Client: The target is the small, acid-soluble spore protein tlp from Psychrobacillus.

Target sequence: MPKTKRGPNDRANSEERLKKTIRHMEAAEIAMEYAPKEDVAAIKKKNEHRAESIEELEKEIKSAEKTGLKGYL

Starting minibinder: SLSSSMSASEVLDETLRILREKFGPEYKKRVDANEPSLRRRSEGMSKEQIAAFLGGLFGAKDEDGDEIMDALDALVDQ

In silico complex, binder last:
Amino acid sequence: MPKTKRGPNDRANSEERLKKTIRHMEAAEIAMEYAPKEDVAAIKKKNEHRAESIEELEKEIKSAEKTGLKGYL
Amino acid sequence: SLSSSMSASEVLDETLRILREKFGPEYKKRVDANEPSLRRRSEGMSKEQIAAFLGGLFGAKDEDGDEIMDALDALVDQ
């Protein structure tokens, strides 16, 4: 089942989501420096979820790359 | 010559407007209650730092966080 409008390379979509998630995690790390102390724990917890998403996206990219290469060998 | 991009002050003002108007009444309430403190904490920041600070702070809730940060990224990237 395609995940995009035209069924293009799912690896490219996952790579864009990965770049964005990394950027958001870096921004949230900056936010923790300036946020009120009572808010830091929530920002940190959201970033822990982003780190999990990054790991899942990296696995998806590697799987798509292997599947594509297998088809040509 | 990138003088067409928004200034830090413009990004701050527009970010607070977006949070008040586009993400529901709970965000409006937080901005209204905290605006003087948010502006003080943002003094001296670049536009990228302001977007990171307010995006990270207001985006800590799971459901809205990445949508808020996407909106602020788009604002800064103009």

Consultant: Every structure and outcome here is a computed prediction, not a measurement.

Client: Imagine the binder with K22Q+D66E. K22 has no steady target contact; D66 rests against the target's H24, hydrogen-bonds to it and forms a salt bridge with R50. How would affinity compare?

Consultant: Predicted affinity is higher, so both mutations carry forward. Q22 makes no steady contact, while E66 keeps the hydrogen bond and bridges to both target K46 and R50. Glutamate's longer reach probably helps, though neither mutation is tested alone.

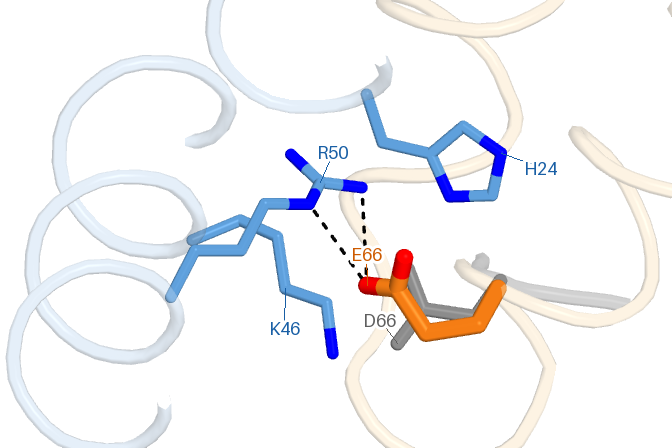
D66E beside target H24, K46 and R50, with the old side chain gray, the new orange and target residues blue. Throughout, dashed lines are the polar contacts of just the one model drawn; the discussion ignores those that don't recur across predictions.

Client: Does binding rise after E66Y+D73Q? E66 holds those polar contacts, while D73 pairs with target R23 and hydrogen-bonds to H24.

Consultant: No, predicted binding falls sharply, and the binder cannot be placed reliably. Removing two acids that face positive residues may be why.

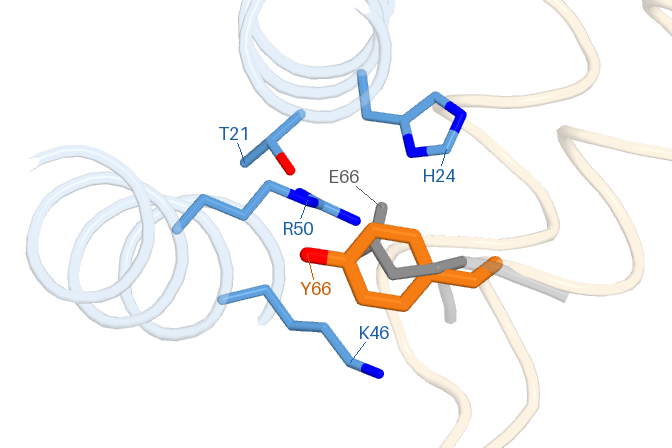
E66Y beside target T21, H24, K46 and R50.

Client: With D62E+M69F, does the binder become less sticky? Loop residue D62 has a backbone hydrogen bond with target K46, and M69 touches target H24.

Consultant: Yes, far less sticky in the prediction. Its position is uncertain, so I can only suggest that the rigid ring fits poorly or the loop needs aspartate.

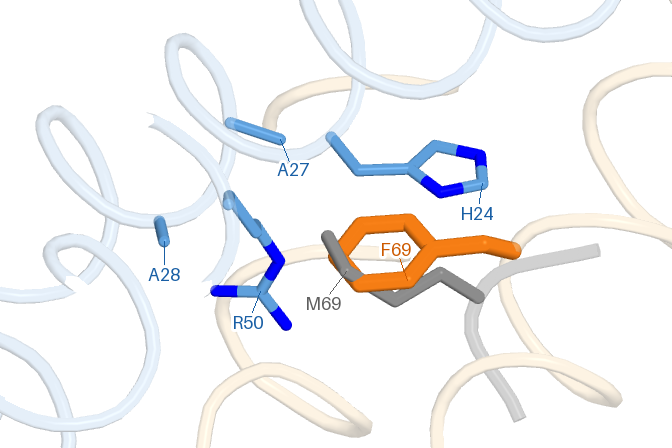
M69F beside target H24, A27, A28 and R50.

Client: Is L57F+D62N a gain in affinity? L57 lies against target D39, and D62 bonds to target K46.

Consultant: No, it greatly reduces predicted affinity, leaving no trustworthy arrangement. Extra bulk at 57 or lost charge at 62 could be responsible.

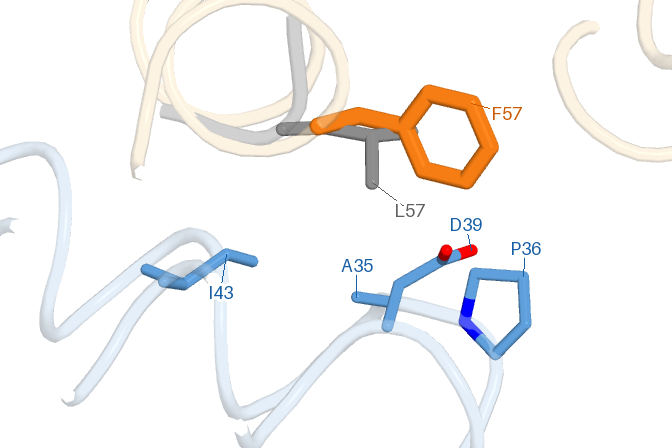
L57F, laid onto the earlier design's pose, with target A35, P36, D39 and I43.

Client: How would G59L+E66Q compare with the best design so far? G59 only grazes target K46 and R50, the salt-bridge partners of E66.

Consultant: Expected affinity is much lower, and the contacts are unresolved. Leucine may crowd that basic patch, while glutamine cannot balance its charge.

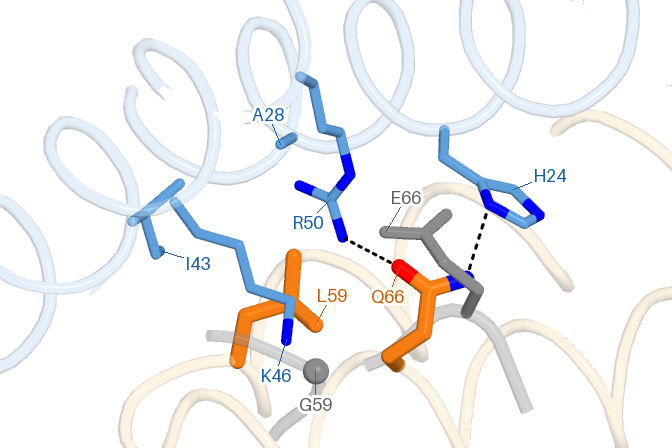
G59L+E66Q beside target H24, A28, I43, K46 and R50.

Client: Does binding rise after A52Q+G65A? A52 sits against target A27 and I30; G65 just brushes target K46 and R50.

Consultant: No, it is predicted to fall steeply, with no dependable placement. One or both positions may lack room for a larger residue.

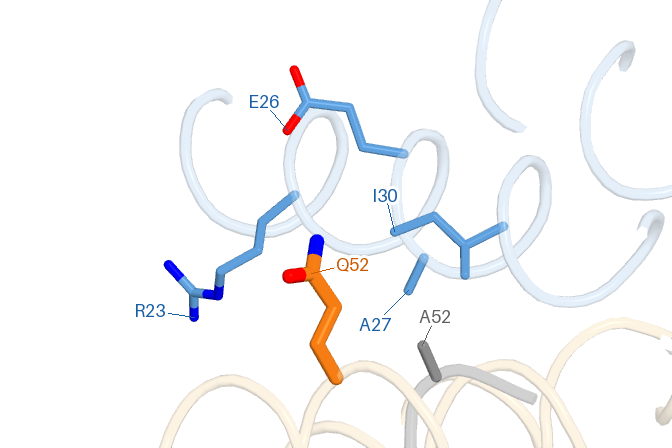
A52Q beside target R23, E26, A27 and I30.

Client: Is the M69Y+D73W variant less sticky? Both original residues contact target H24, and D73 also pairs with target R23.

Consultant: Yes, it is modelled as far less sticky. The complex is uncertain, but two large rings a helical turn apart could overcrowd this face.

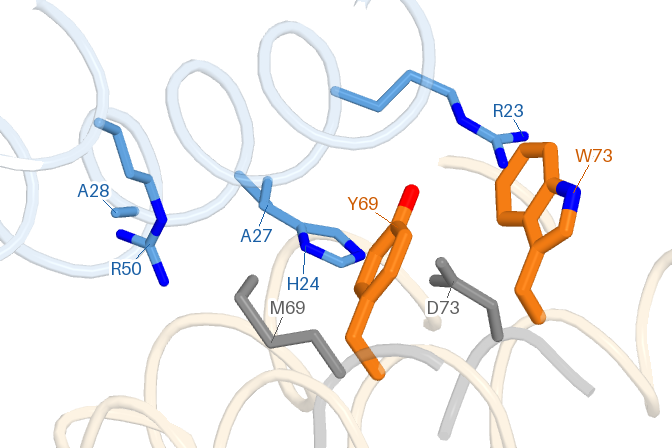
M69Y+D73W beside target R23, H24, A27, A28 and R50.

Client: Does F53Y+D73F gain affinity? F53 nestles against target Y34 and A35, while D73 engages target R23 and H24.

Consultant: No, computed affinity drops greatly and the binder shifts. Y53 touches target Y34, and F73 touches target R23 and H24. Despite new contacts, including a salt bridge from binder E48 to R23, binder R41 and M45 both release Y34. Losing that grip may outweigh the gains.

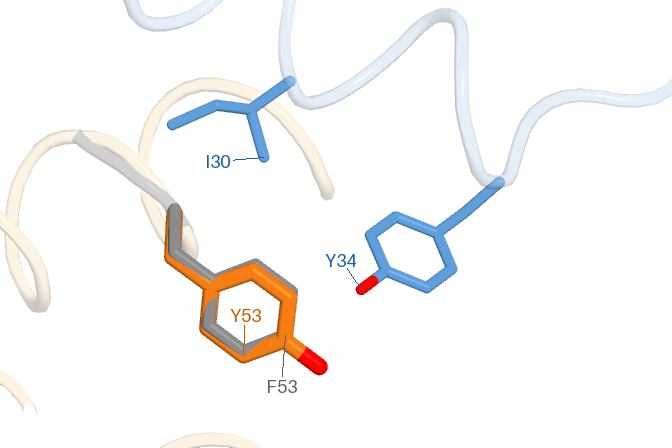
F53Y with target I30 and Y34, the old binder laid onto the new pose.

Client: Imagine R41I+F53M. R41 hydrogen-bonds to the backbone of target Y34 and leans on P36; F53 touches target Y34 and A35. How would affinity compare?

Consultant: It is predicted to be much lower. I41 touches target Y34, M53 touches target I30 and Y34, and binder L57 and A60 lose target D39 and A42 respectively, though L57 finds other partners. Isoleucine cannot replace arginine's hydrogen bond, which may contribute.

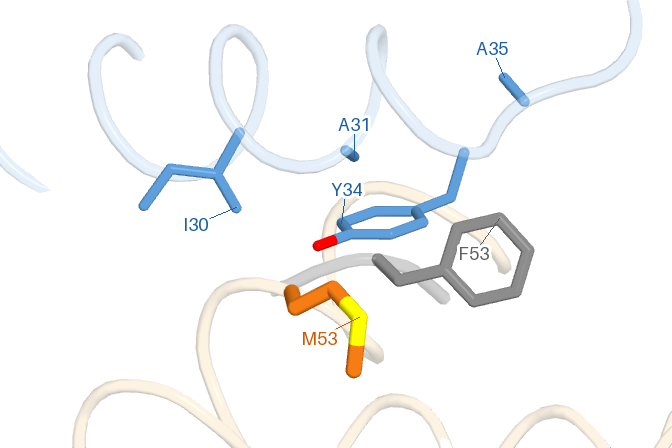
F53M beside target I30, A31, Y34 and A35.

Client: Does binding rise with R41L+F53Y, changing the same two residues around target Y34?

Consultant: No, predicted binding falls heavily, without a reliable docking position. Leucine also forfeits the hydrogen bond, and tyrosine's hydroxyl may be awkward to bury.

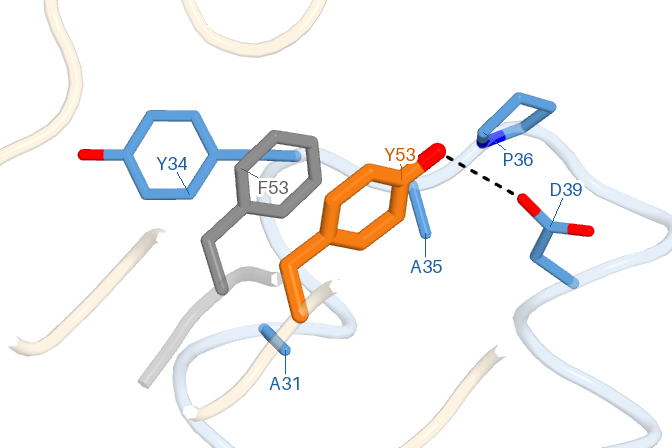
F53Y beside target A31, Y34, A35, P36 and D39.

Client: Does F53M+D62Y make the binder less sticky? The original residues contact target Y34 and A35, and K46, respectively.

Consultant: Yes, much less sticky by prediction. No clear interface emerges; losing the ring at 53 or adding one to the loop might explain it.

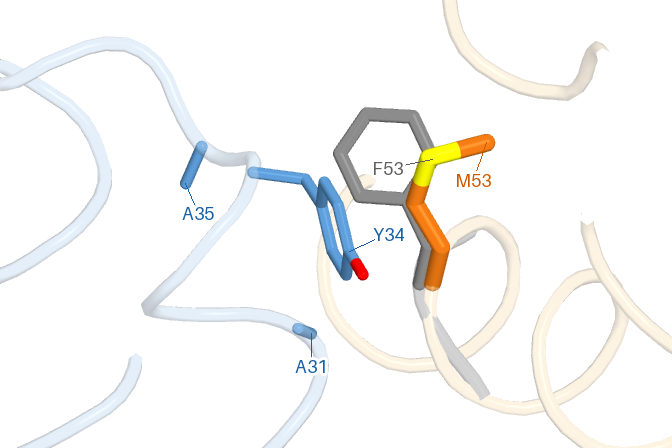
F53M beside target A31, Y34 and A35.

Client: Is K61M+D62R a gain? K61 has no steady target contact, while D62 has its bond with target K46.

Consultant: No, expected affinity is greatly reduced and the placement is doubtful. Arginine could be repelled by K46. However, every variant changing D62 fares badly whatever the charge, so loop shape or the accompanying mutations may matter.

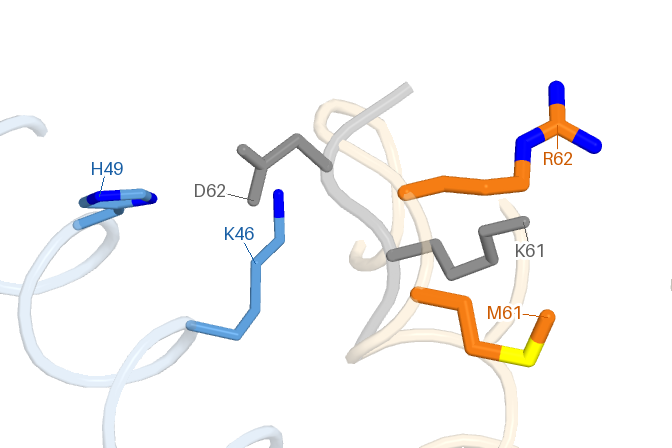
K61M+D62R, laid onto the earlier design's pose, with target K46 and H49.

Client: How would A60W+M69Q compare? A60 fits against target A42 and I43, and M69 against target H24.

Consultant: Modelled affinity is far lower, with no credible binding geometry. Tryptophan is plausibly too large for alanine's space, and glutamine makes position 69 more polar.

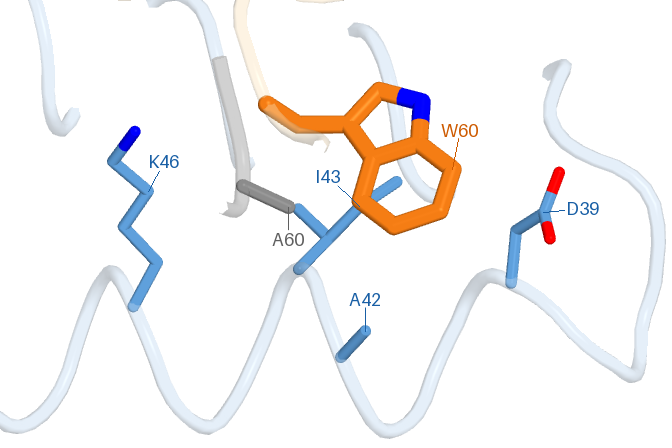
A60W beside target D39, A42, I43 and K46.

Client: Does binding rise after K29R+D73L? K29 has no steady target contact; D73 has its salt bridge to target R23 and hydrogen bond to H24.

Consultant: Yes, predicted binding rises, making this the best design so far, with both mutations kept. R29 makes no steady contact, while L73 lies against target R23 and A27. Binder M69 now reaches target A27 and A28, and binder Q49 hydrogen-bonds to target Y34. Leucine probably suits alanine and the nonpolar stem of arginine, though its effect is not isolated. The earlier replacements at 73 were polar or bulkier, and came with other interface mutations.

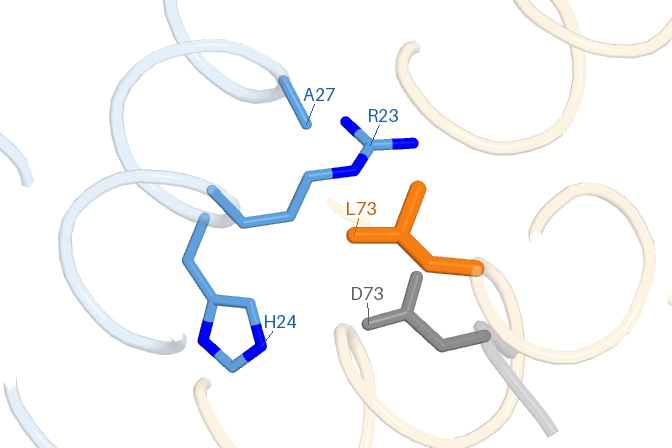
D73L beside target R23, H24 and A27.

Client: Is S42A+M69L less sticky than that design? Binder S42 has no steady target contact, and M69 covers target H24, A27 and A28.

Consultant: No, it is predicted to be about equally sticky, and is not kept. L69 touches only target H24, and binder F53 loses target A35, suggesting that the lost contacts contribute little.

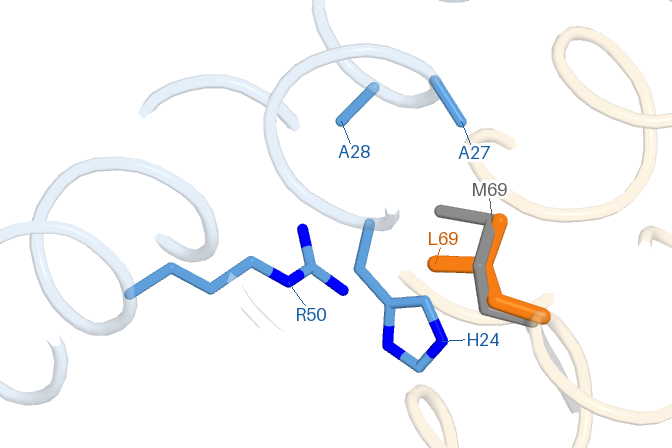
M69L beside target H24, A27, A28 and R50.

Client: Is R41E+L57P a gain in affinity? R41 holds target Y34 and P36, and L57 meets target D39.

Consultant: No, predicted affinity drops sharply. E41 has no steady contact, P57 touches target A35 instead, and binder F53 and M69 lose target A35 and A28. The lost hydrogen bond and proline's tendency to distort helices are both plausible causes.

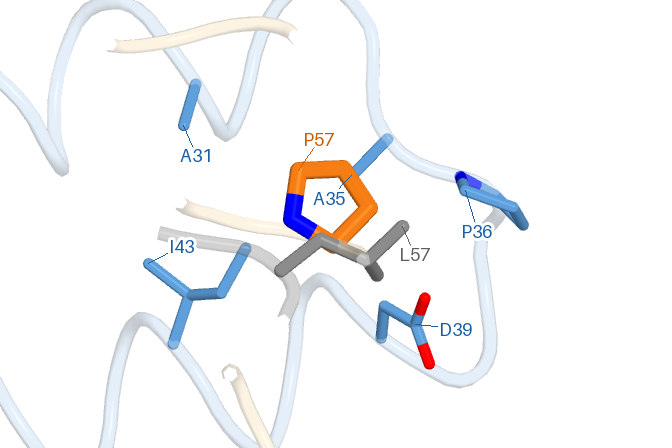
L57P beside target A31, A35, P36, D39 and I43.

Client: Imagine E67Q+M69L. E67 has no steady target contact, while M69 spans target H24, A27 and A28. How would affinity compare?

Consultant: Computed affinity is roughly unchanged, so the best design so far stands. L69 again touches only target H24; leucine seems an adequate nonpolar substitute.

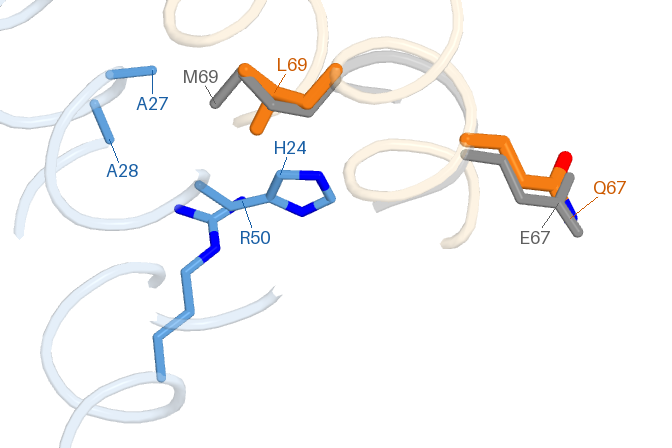
E67Q+M69L beside target H24, A27, A28 and R50.

Client: Which design is best overall?

Consultant: K22Q+K29R+D66E+D73L, which has a confidently modelled interface and is predicted to bind far better than the start.

Final sequence: SLSSSMSASEVLDETLRILREQFGPEYKRRVDANEPSLRRRSEGMSKEQIAAFLGGLFGAKDEDGEEIMDALLALVDQ

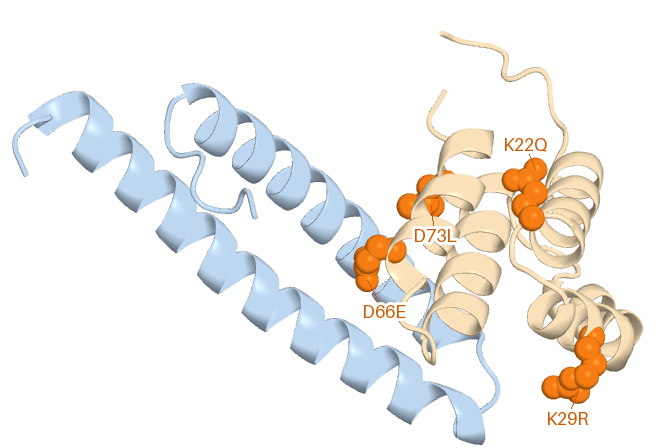
The final complex, with the target pale blue, the binder pale orange and side chains that differ from the start as orange spheres.

Client: What does this target want from a binder?

Consultant: The predictions favor acids facing its basic residues: in the final design, binder E66, D70 and D77 pair with target R50, K20 and R23, while binder D62 keeps its backbone bond with target K46. They favor nonaromatic, nonpolar side chains along target R23 to A28, with leucine at binder position 73 and methionine or leucine at 69. Target Y34 is best held by hydrogen bonds from binder R41 and Q49 and packing from M45 and F53.

Because the mutations come in pairs, individual blame is tentative. Still, the predictions favor keeping binder A52, G59, A60 and G65 small, retaining R41, F53, L57 and D62, and avoiding a neutral residue at 66 or aromatic rings at 69 and 73.